Client: My target is the HD domain-containing protein from Apibacter muscae.

Target sequence: MNYYQLVQDARQFSILAHKEQKYGAYPYDIHLGHVVEVLIRNAVGFYSEEDYTLLAVAWLHDILEDTNTSKEQLNIRFNINIAEIVYALTDGKGNTRKEKKEEVYKKIIYNQEAIIVKLADRIANVEFSLIHGNIEKIKKYYTEQKDLENYIKPNISTNLGKILFEYLEKIFTNNIYLIK

Starting nanobody: QVQLQESGGGLVQAGGSLRLSCAASGNISGIISMGWYRQAPGKERELVASIMRLGFTLYADSVKGRFTISRDNAKNTVYLQMNSLKPEDTAVYYCAAFGPLFGSGSRPSPSGNFYWGQGTQVTVSS

Backbone model:
Amino acid sequence: MNYYQLVQDARQFSILAHKEQKYGAYPYDIHLGHVVEVLIRNAVGFYSEEDYTLLAVAWLHDILEDTNTSKEQLNIRFNINIAEIVYALTDGKGNTRKEKKEEVYKKIIYNQEAIIVKLADRIANVEFSLIHGNIEKIKKYYTEQKDLENYIKPNISTNLGKILFEYLEKIFTNNIYLIK
Amino acid sequence: QVQLQESGGGLVQAGGSLRLSCAASGNISGIISMGWYRQAPGKERELVASIMRLGFTLYADSVKGRFTISRDNAKNTVYLQMNSLKPEDTAVYYCAAFGPLFGSGSRPSPSGNFYWGQGTQVTVSS
């Protein structure tokens, strides 16, 4: 297995599928690459199937939510494990924000790779908001931290997941003065 | 503590090129991105370019295609290659190192998550 090529394929596929989508004023791949950076900065590499799965999923994690790509296309193009993790990260069905949120968290908590990518995604969003001084986004993420605390924290069973959650907690503690 | 050693800058005619460098030292483990901001007289300091450890880059729209930021991880140094310079690029350029855990206990301000260089004047004459 060429793990590096699998991750580069996920990157290329994701960039094409997201087309003209933006993240703030930037192409969406800036956000996706930031999530990958968070993972690698925390010692995810190209040494194991788990490593390359996390990196590939980081590139693909919004593809079912934001594009016309189907779960079946992910399975054929990559594999069933990657497709299932991306599916777990995709918003749930329901008519209200609360119902959608509860369904997504229900899927995430049963998959440790989904937990890890969810945490890396949130870290990337918070770091980006801090870099650009977006106080309103920082306040929003602080409010939403309760959900991660309630749904994600009790279900983390990996060392990497624990490290990422603790890092996120430290970010908010250190920056509390921006939130008041 | 992080120290930033800047070099480069100066006076150049429009259409010319300059290269800035910035080396980080000290307790650098908390830096997640480095780059440059610039401030012209009477204006706010604005992002010019930044780069993360793995090479993901951000550029201001006004410099896209003309400026290139790069990183040498072994030296903890970032470089800004500035081509096709315009008089509008005239400013003091500040190297910046960002970390979300920097500045604990500081006055509430987004700039508290940065360490700053002393600034380098870039002047582009017509």

Consultant: All the structures and effects we discuss come from computational predictions of the binding interface, not from measurements.

Client: Numbering sequentially along each chain, what happens to binding if we go with R53L and N113G?

Consultant: Predicted binding gets weaker. In the binder's CDR2, L53 keeps arginine's backbone hydrogen bond to target E37 and adds contact with target R41. In CDR3, glycine gives up N113's hydrogen bond to target N175, a plausible cost. The starting design remains the running best.

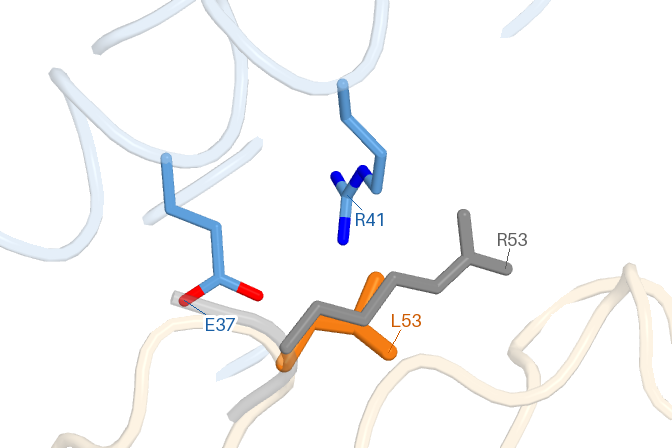
R53L beside target E37 and R41, with the old side chain gray, the new one orange and target residues blue. Dashes in these pictures mark polar contacts in a single prediction; the discussion ignores those that don't recur across predictions.

Client: What does L101E with G103N do to binding?

Consultant: It sharply weakens predicted binding, so neither is kept. The binder's L101 lies against target Y167, K170 and I171, while G103 has no steady contact. The variant cannot be placed reliably, but a charged glutamate would seem ill-suited to that largely nonpolar patch.

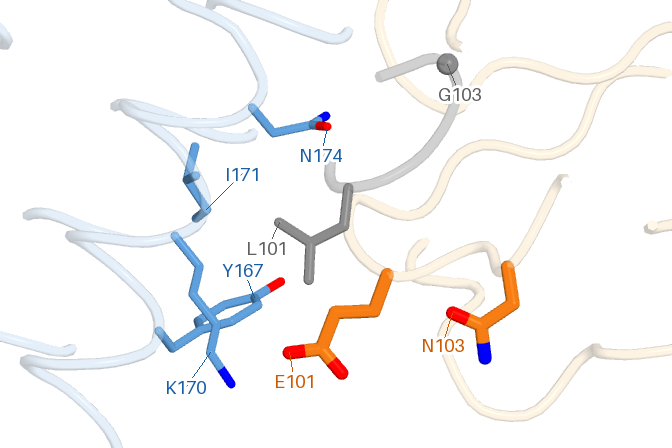
L101E and G103N overlaid on the earlier pose, near target Y167, K170, I171 and N174.

Client: Would ordering R53L with S109G give me a better binder than I have now?

Consultant: Yes, a better one by prediction, and it becomes the running best. L53 again meets target R41, and removing a positive charge beside that arginine may help. Binder position 109 merely shifts from grazing target Y177 to grazing L178. Since R53L appears in both, this step suggests N113G was the liability in the first.

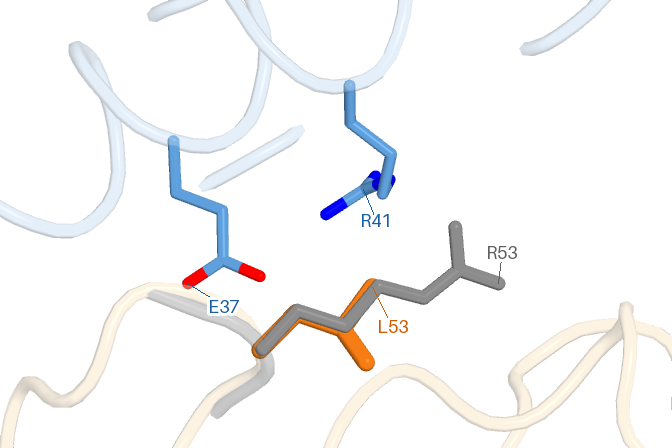
R53L beside target E37 and R41.

Client: True or false: F98V with R107Y would boost the binder's affinity for the target.

Consultant: False; predicted affinity goes down, and we keep neither. The binder's F98 spans target L130 and I131, whereas the smaller valine reaches only I131. Neither residue at binder position 107 makes steady contact. New contacts form elsewhere with target I131 and H132, but apparently do not compensate.

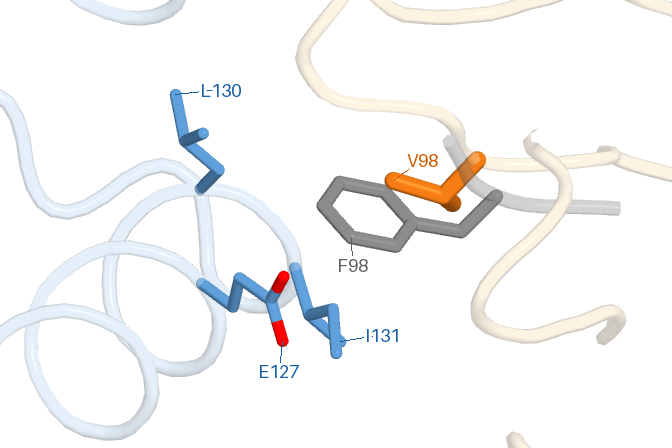
F98V near target E127, L130 and I131.

Client: Evaluate how L101Q with G103R affects this binder compared with the running best.

Consultant: It probably underperforms by a wide margin, so the running best stands. Q101 retains target K170 but loses leucine's contacts with Y167 and I171. Both new residues hydrogen-bond to target N174, and R103 also bonds to the backbone of target T173. I infer that these polar links cannot replace the nonpolar fit.

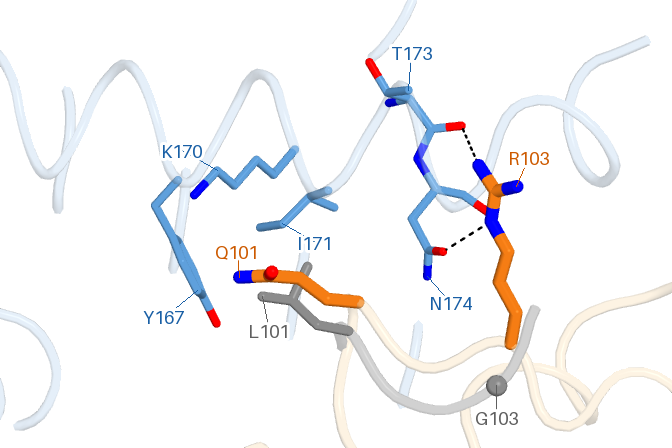
L101Q and G103R among target Y167, K170, I171, T173 and N174.

Client: Would F102P with P108Y make the binder better?

Consultant: Probably not; it looks far worse and is dropped. The binder's F102 has a backbone hydrogen bond to target N174, while P108 has no steady contact in the running best. Proline lacks a backbone NH and restricts loop shape, which could disrupt that bond, but no trustworthy pose emerges to confirm it.

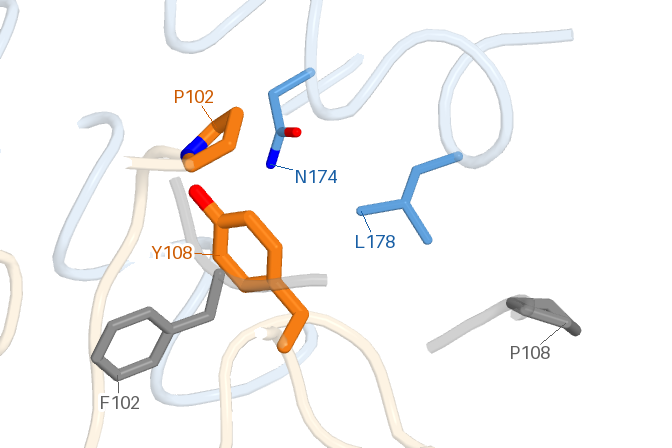
F102P and P108Y superimposed on the earlier pose, near target N174 and L178.

Client: What happens to binding if we go with L53Y and L58Y?

Consultant: Modelled binding gets much weaker, so both leucines stay. Y53 keeps the backbone bond to target E37 but loses R41. Y58 preserves contact with target Y26 and I30, adding F128 and a hydrogen bond to H34. Losing R41 may matter, but the contacts do not explain so large a drop.

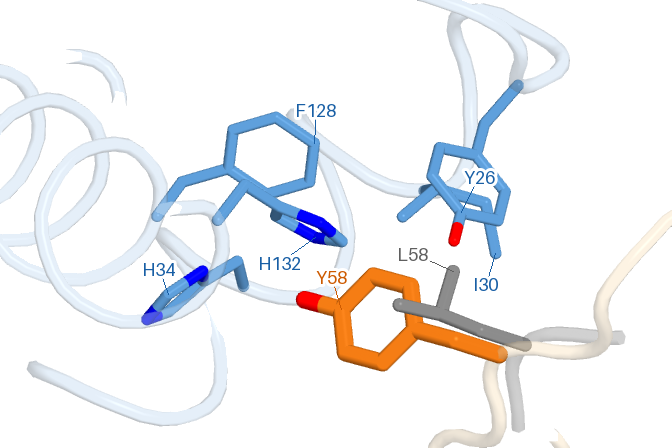
L58Y among target Y26, I30, H34, F128 and H132.

Client: What does L58R with F98M do to binding?

Consultant: It greatly weakens predicted binding, and the running best holds. The binder's L58 rests against target Y26 and I30, and its F98 against L130 and I131. The variant's placement is uncertain. Putting a charge on one hydrophobic patch and removing a ring from the other could each be responsible.

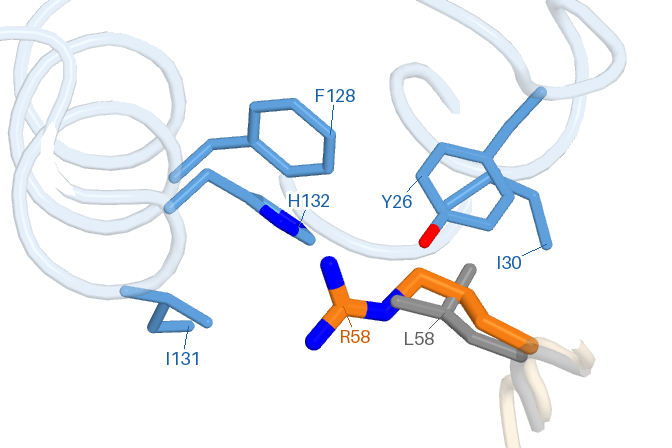
L58R laid over the earlier pose, near target Y26, I30, F128, I131 and H132.

Client: Would ordering F56L with L58I give me a better binder than I have now?

Consultant: Yes, the prediction is a better binder, our new running best. F56 touches target G33 and W59; leucine instead meets I30 and H34 and makes a backbone hydrogen bond to E37, although binder L53 loses its own. I58 keeps target Y26 and I30. The smaller residue at 56 may seat CDR2 better along this helix, though neither replacement is isolated.

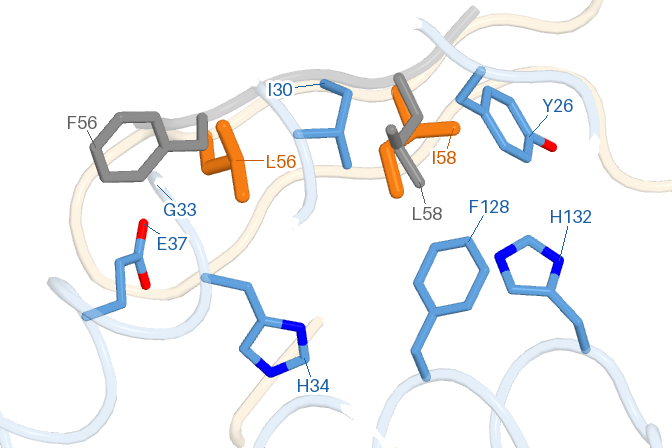
F56L and L58I near target Y26, I30, G33, H34 and E37.

Client: True or false: I32V with G103N would boost the binder's affinity for the target.

Consultant: True, computed affinity goes up, and both carry forward. In CDR1, V32 keeps isoleucine's contacts with target R41 and E127, while N103, like glycine, only brushes target N174. The gains lie elsewhere: binder L56, F98 and P100 pick up target G33, E127 and Y167, respectively, perhaps through a subtle resettling. Tolerance of G103N here also points toward L101E as the trouble in step two.

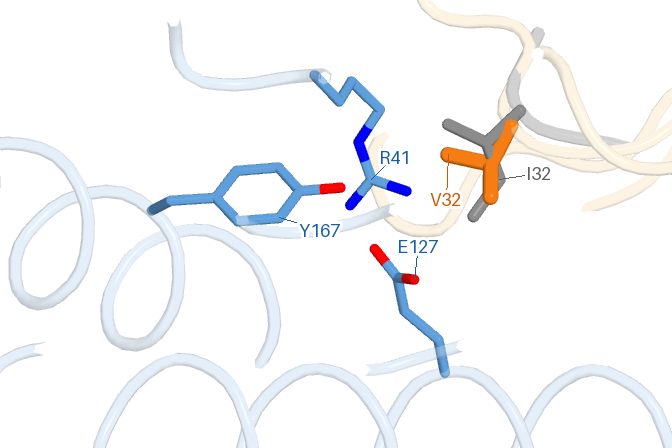
I32V near target R41, E127 and Y167.

Client: Evaluate how M52F with P110V affects this binder compared with the running best.

Consultant: It probably matches the running best, which stays in place. F52 retains methionine's contacts with target H34 and E37 and extends to I131. Valine loses P110's contact with target G133 and only skims Y177. A gain and a loss may cancel, or both may be neutral.

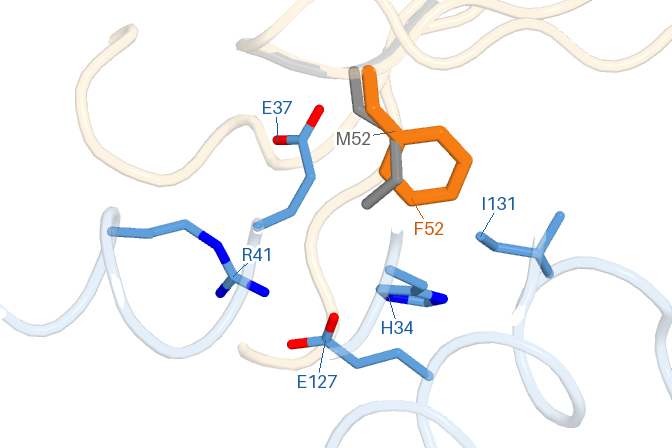
M52F among target H34, E37, R41, E127 and I131.

Client: Would L101A with N103Y make the binder better?

Consultant: Probably not; it looks much worse, and neither is adopted. Alanine loses leucine's hold on target Y167 and I171 and its backbone bond to N174, and scarcely reaches K170. Y103, like asparagine, just grazes target N174. With the glutamate and glutamine results, this suggests binder position 101 needs hydrophobic bulk.

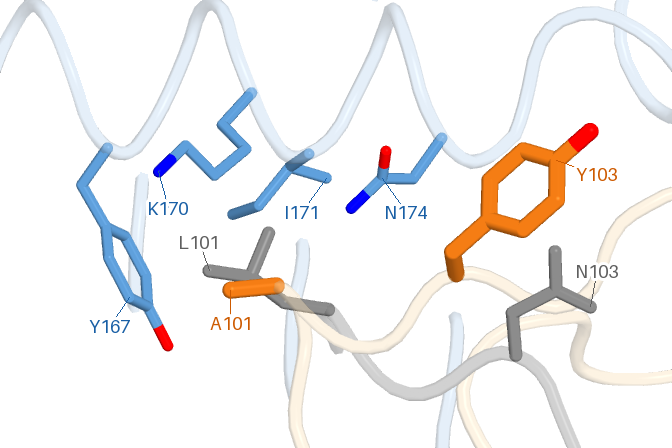
L101A and N103Y beside target Y167, K170, I171 and N174.

Client: What happens to binding if we go with L54R and F98R?

Consultant: Predicted binding falls steeply, so we discard both. The binder's L54 lies against target E37 and I40, and its F98 against E127, L130 and I131. Nearby glutamates might seem to invite arginine, but no dependable pose results. Losing nonpolar contact at either site is a possible cause.

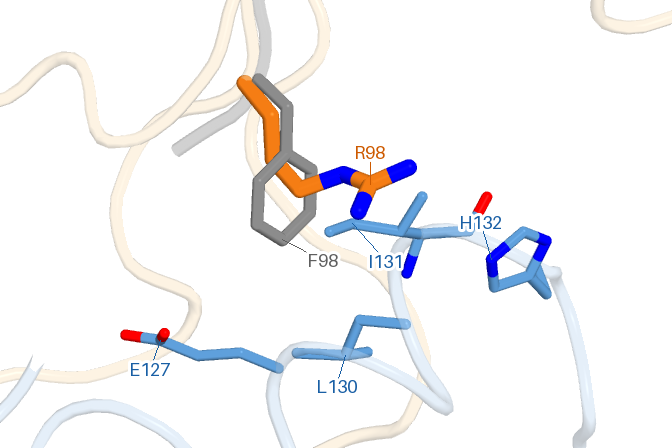
F98R overlaid on the earlier pose, near target E127, L130, I131 and H132.

Client: What does I58V with F114V do to binding?

Consultant: It severely weakens modelled binding, leaving the running best unchanged. The binder's I58 covers target Y26 and I30, and its F114 touches I131. Both valines are smaller and may leave gaps, though without a reliable pose that remains a guess.

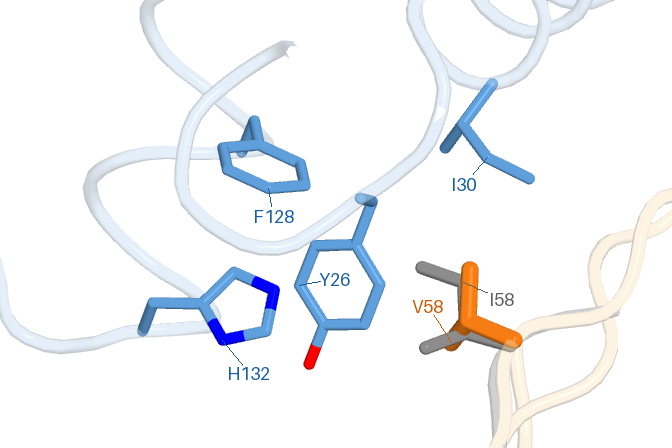
I58V superimposed on the earlier pose, near target Y26, I30, F128 and H132.

Client: Would ordering L56W with F98R give me a better binder than I have now?

Consultant: No, a far worse one by prediction, so neither is kept. The binder adopts a different pose. W56 leaves leucine's site at target I30, G33, H34 and E37 for V7, Q8, R11, V36 and W59. R98 abandons target L130 and I131 and forms salt bridges with E37 and E127, but sits near the like-charged R41. Salt bridges apparently cannot make up for the displaced fit.

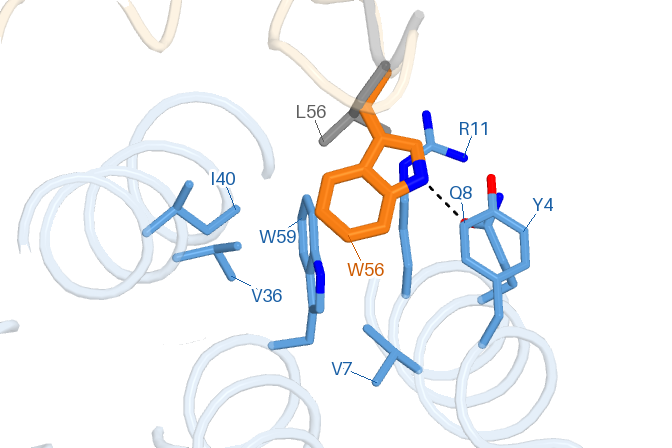
L56W with the old binder laid onto the new pose, near target V7, Q8, R11, V36 and W59.

Client: True or false: M52F with L54A would boost the binder's affinity for the target.

Consultant: True, expected affinity rises, and both are kept. F52 again adds target I131 to H34 and E37. A54 preserves leucine's contacts with target E37 and I40, including the backbone bond to E37, and gains R41, perhaps because a small side chain lets the loop approach closely. M52F gives no net gain alongside P110V, so either L54A helps here or P110V masks a benefit there.

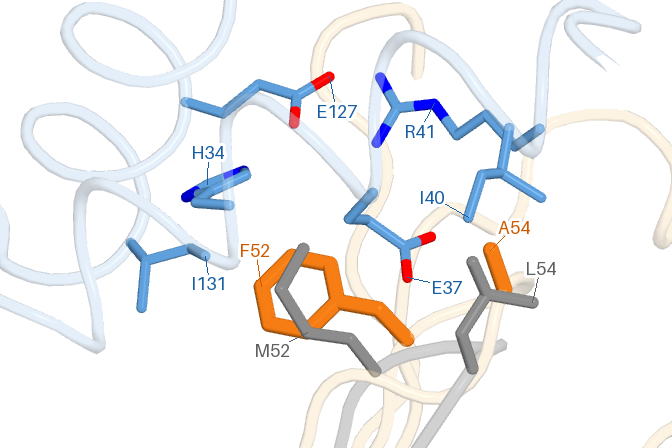
M52F and L54A among target H34, E37, I40, R41, E127 and I131.

Client: Which design is best overall?

Consultant: This last one, carrying I32V, M52F, R53L, L54A, F56L, L58I, G103N and S109G. It is predicted to bind far better than the start, with a confidently modelled interface.

Final nanobody: QVQLQESGGGLVQAGGSLRLSCAASGNISGIVSMGWYRQAPGKERELVASIFLAGLTIYADSVKGRFTISRDNAKNTVYLQMNSLKPEDTAVYYCAAFGPLFNSGSRPGPSGNFYWGQGTQVTVSS

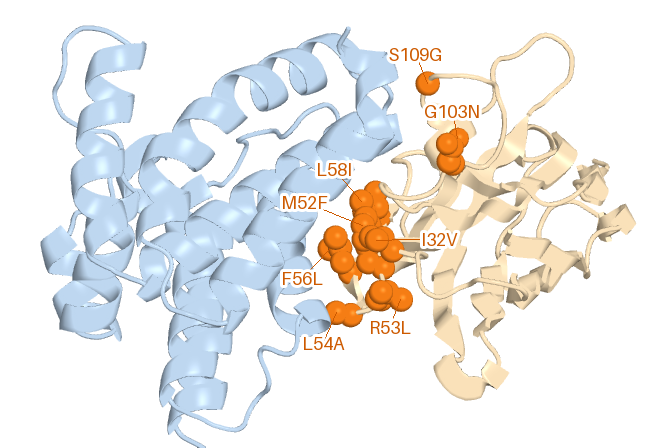
The whole final complex, with the target pale blue, the binder pale orange and side chains that differ from the start as orange spheres.

Client: What does this target want from a binder?

Consultant: The predictions favor well-fitted nonpolar side chains supported by backbone hydrogen bonds. In CDR2, the backbone of binder residues 53 through 56 bonds to target E37. The favored side chains are leucine at 53 against target R41, a small alanine at 54 by I40, leucine at 56 along G33 and H34, and isoleucine at 58 on Y26 and I30. CDR1's V32 also meets target R41.

Around target I131, they favor the binder's aromatic F52, F98 and F114, with F98 also covering L130. Binder P100 and L101 supply hydrophobic contact with target Y167 and I171, while the backbones of P100 and F102 and the amide of N113 hydrogen-bond to target N174 or N175.

Since the replacements come in pairs, individual blame is inferred. Still, the predictions argue against arginine at binder positions 54, 58 and 98, polar or tiny residues at 101, larger rings at 53, 56 and 58, valine at 58, 98 and 114, proline at 102, and removing the amide at 113.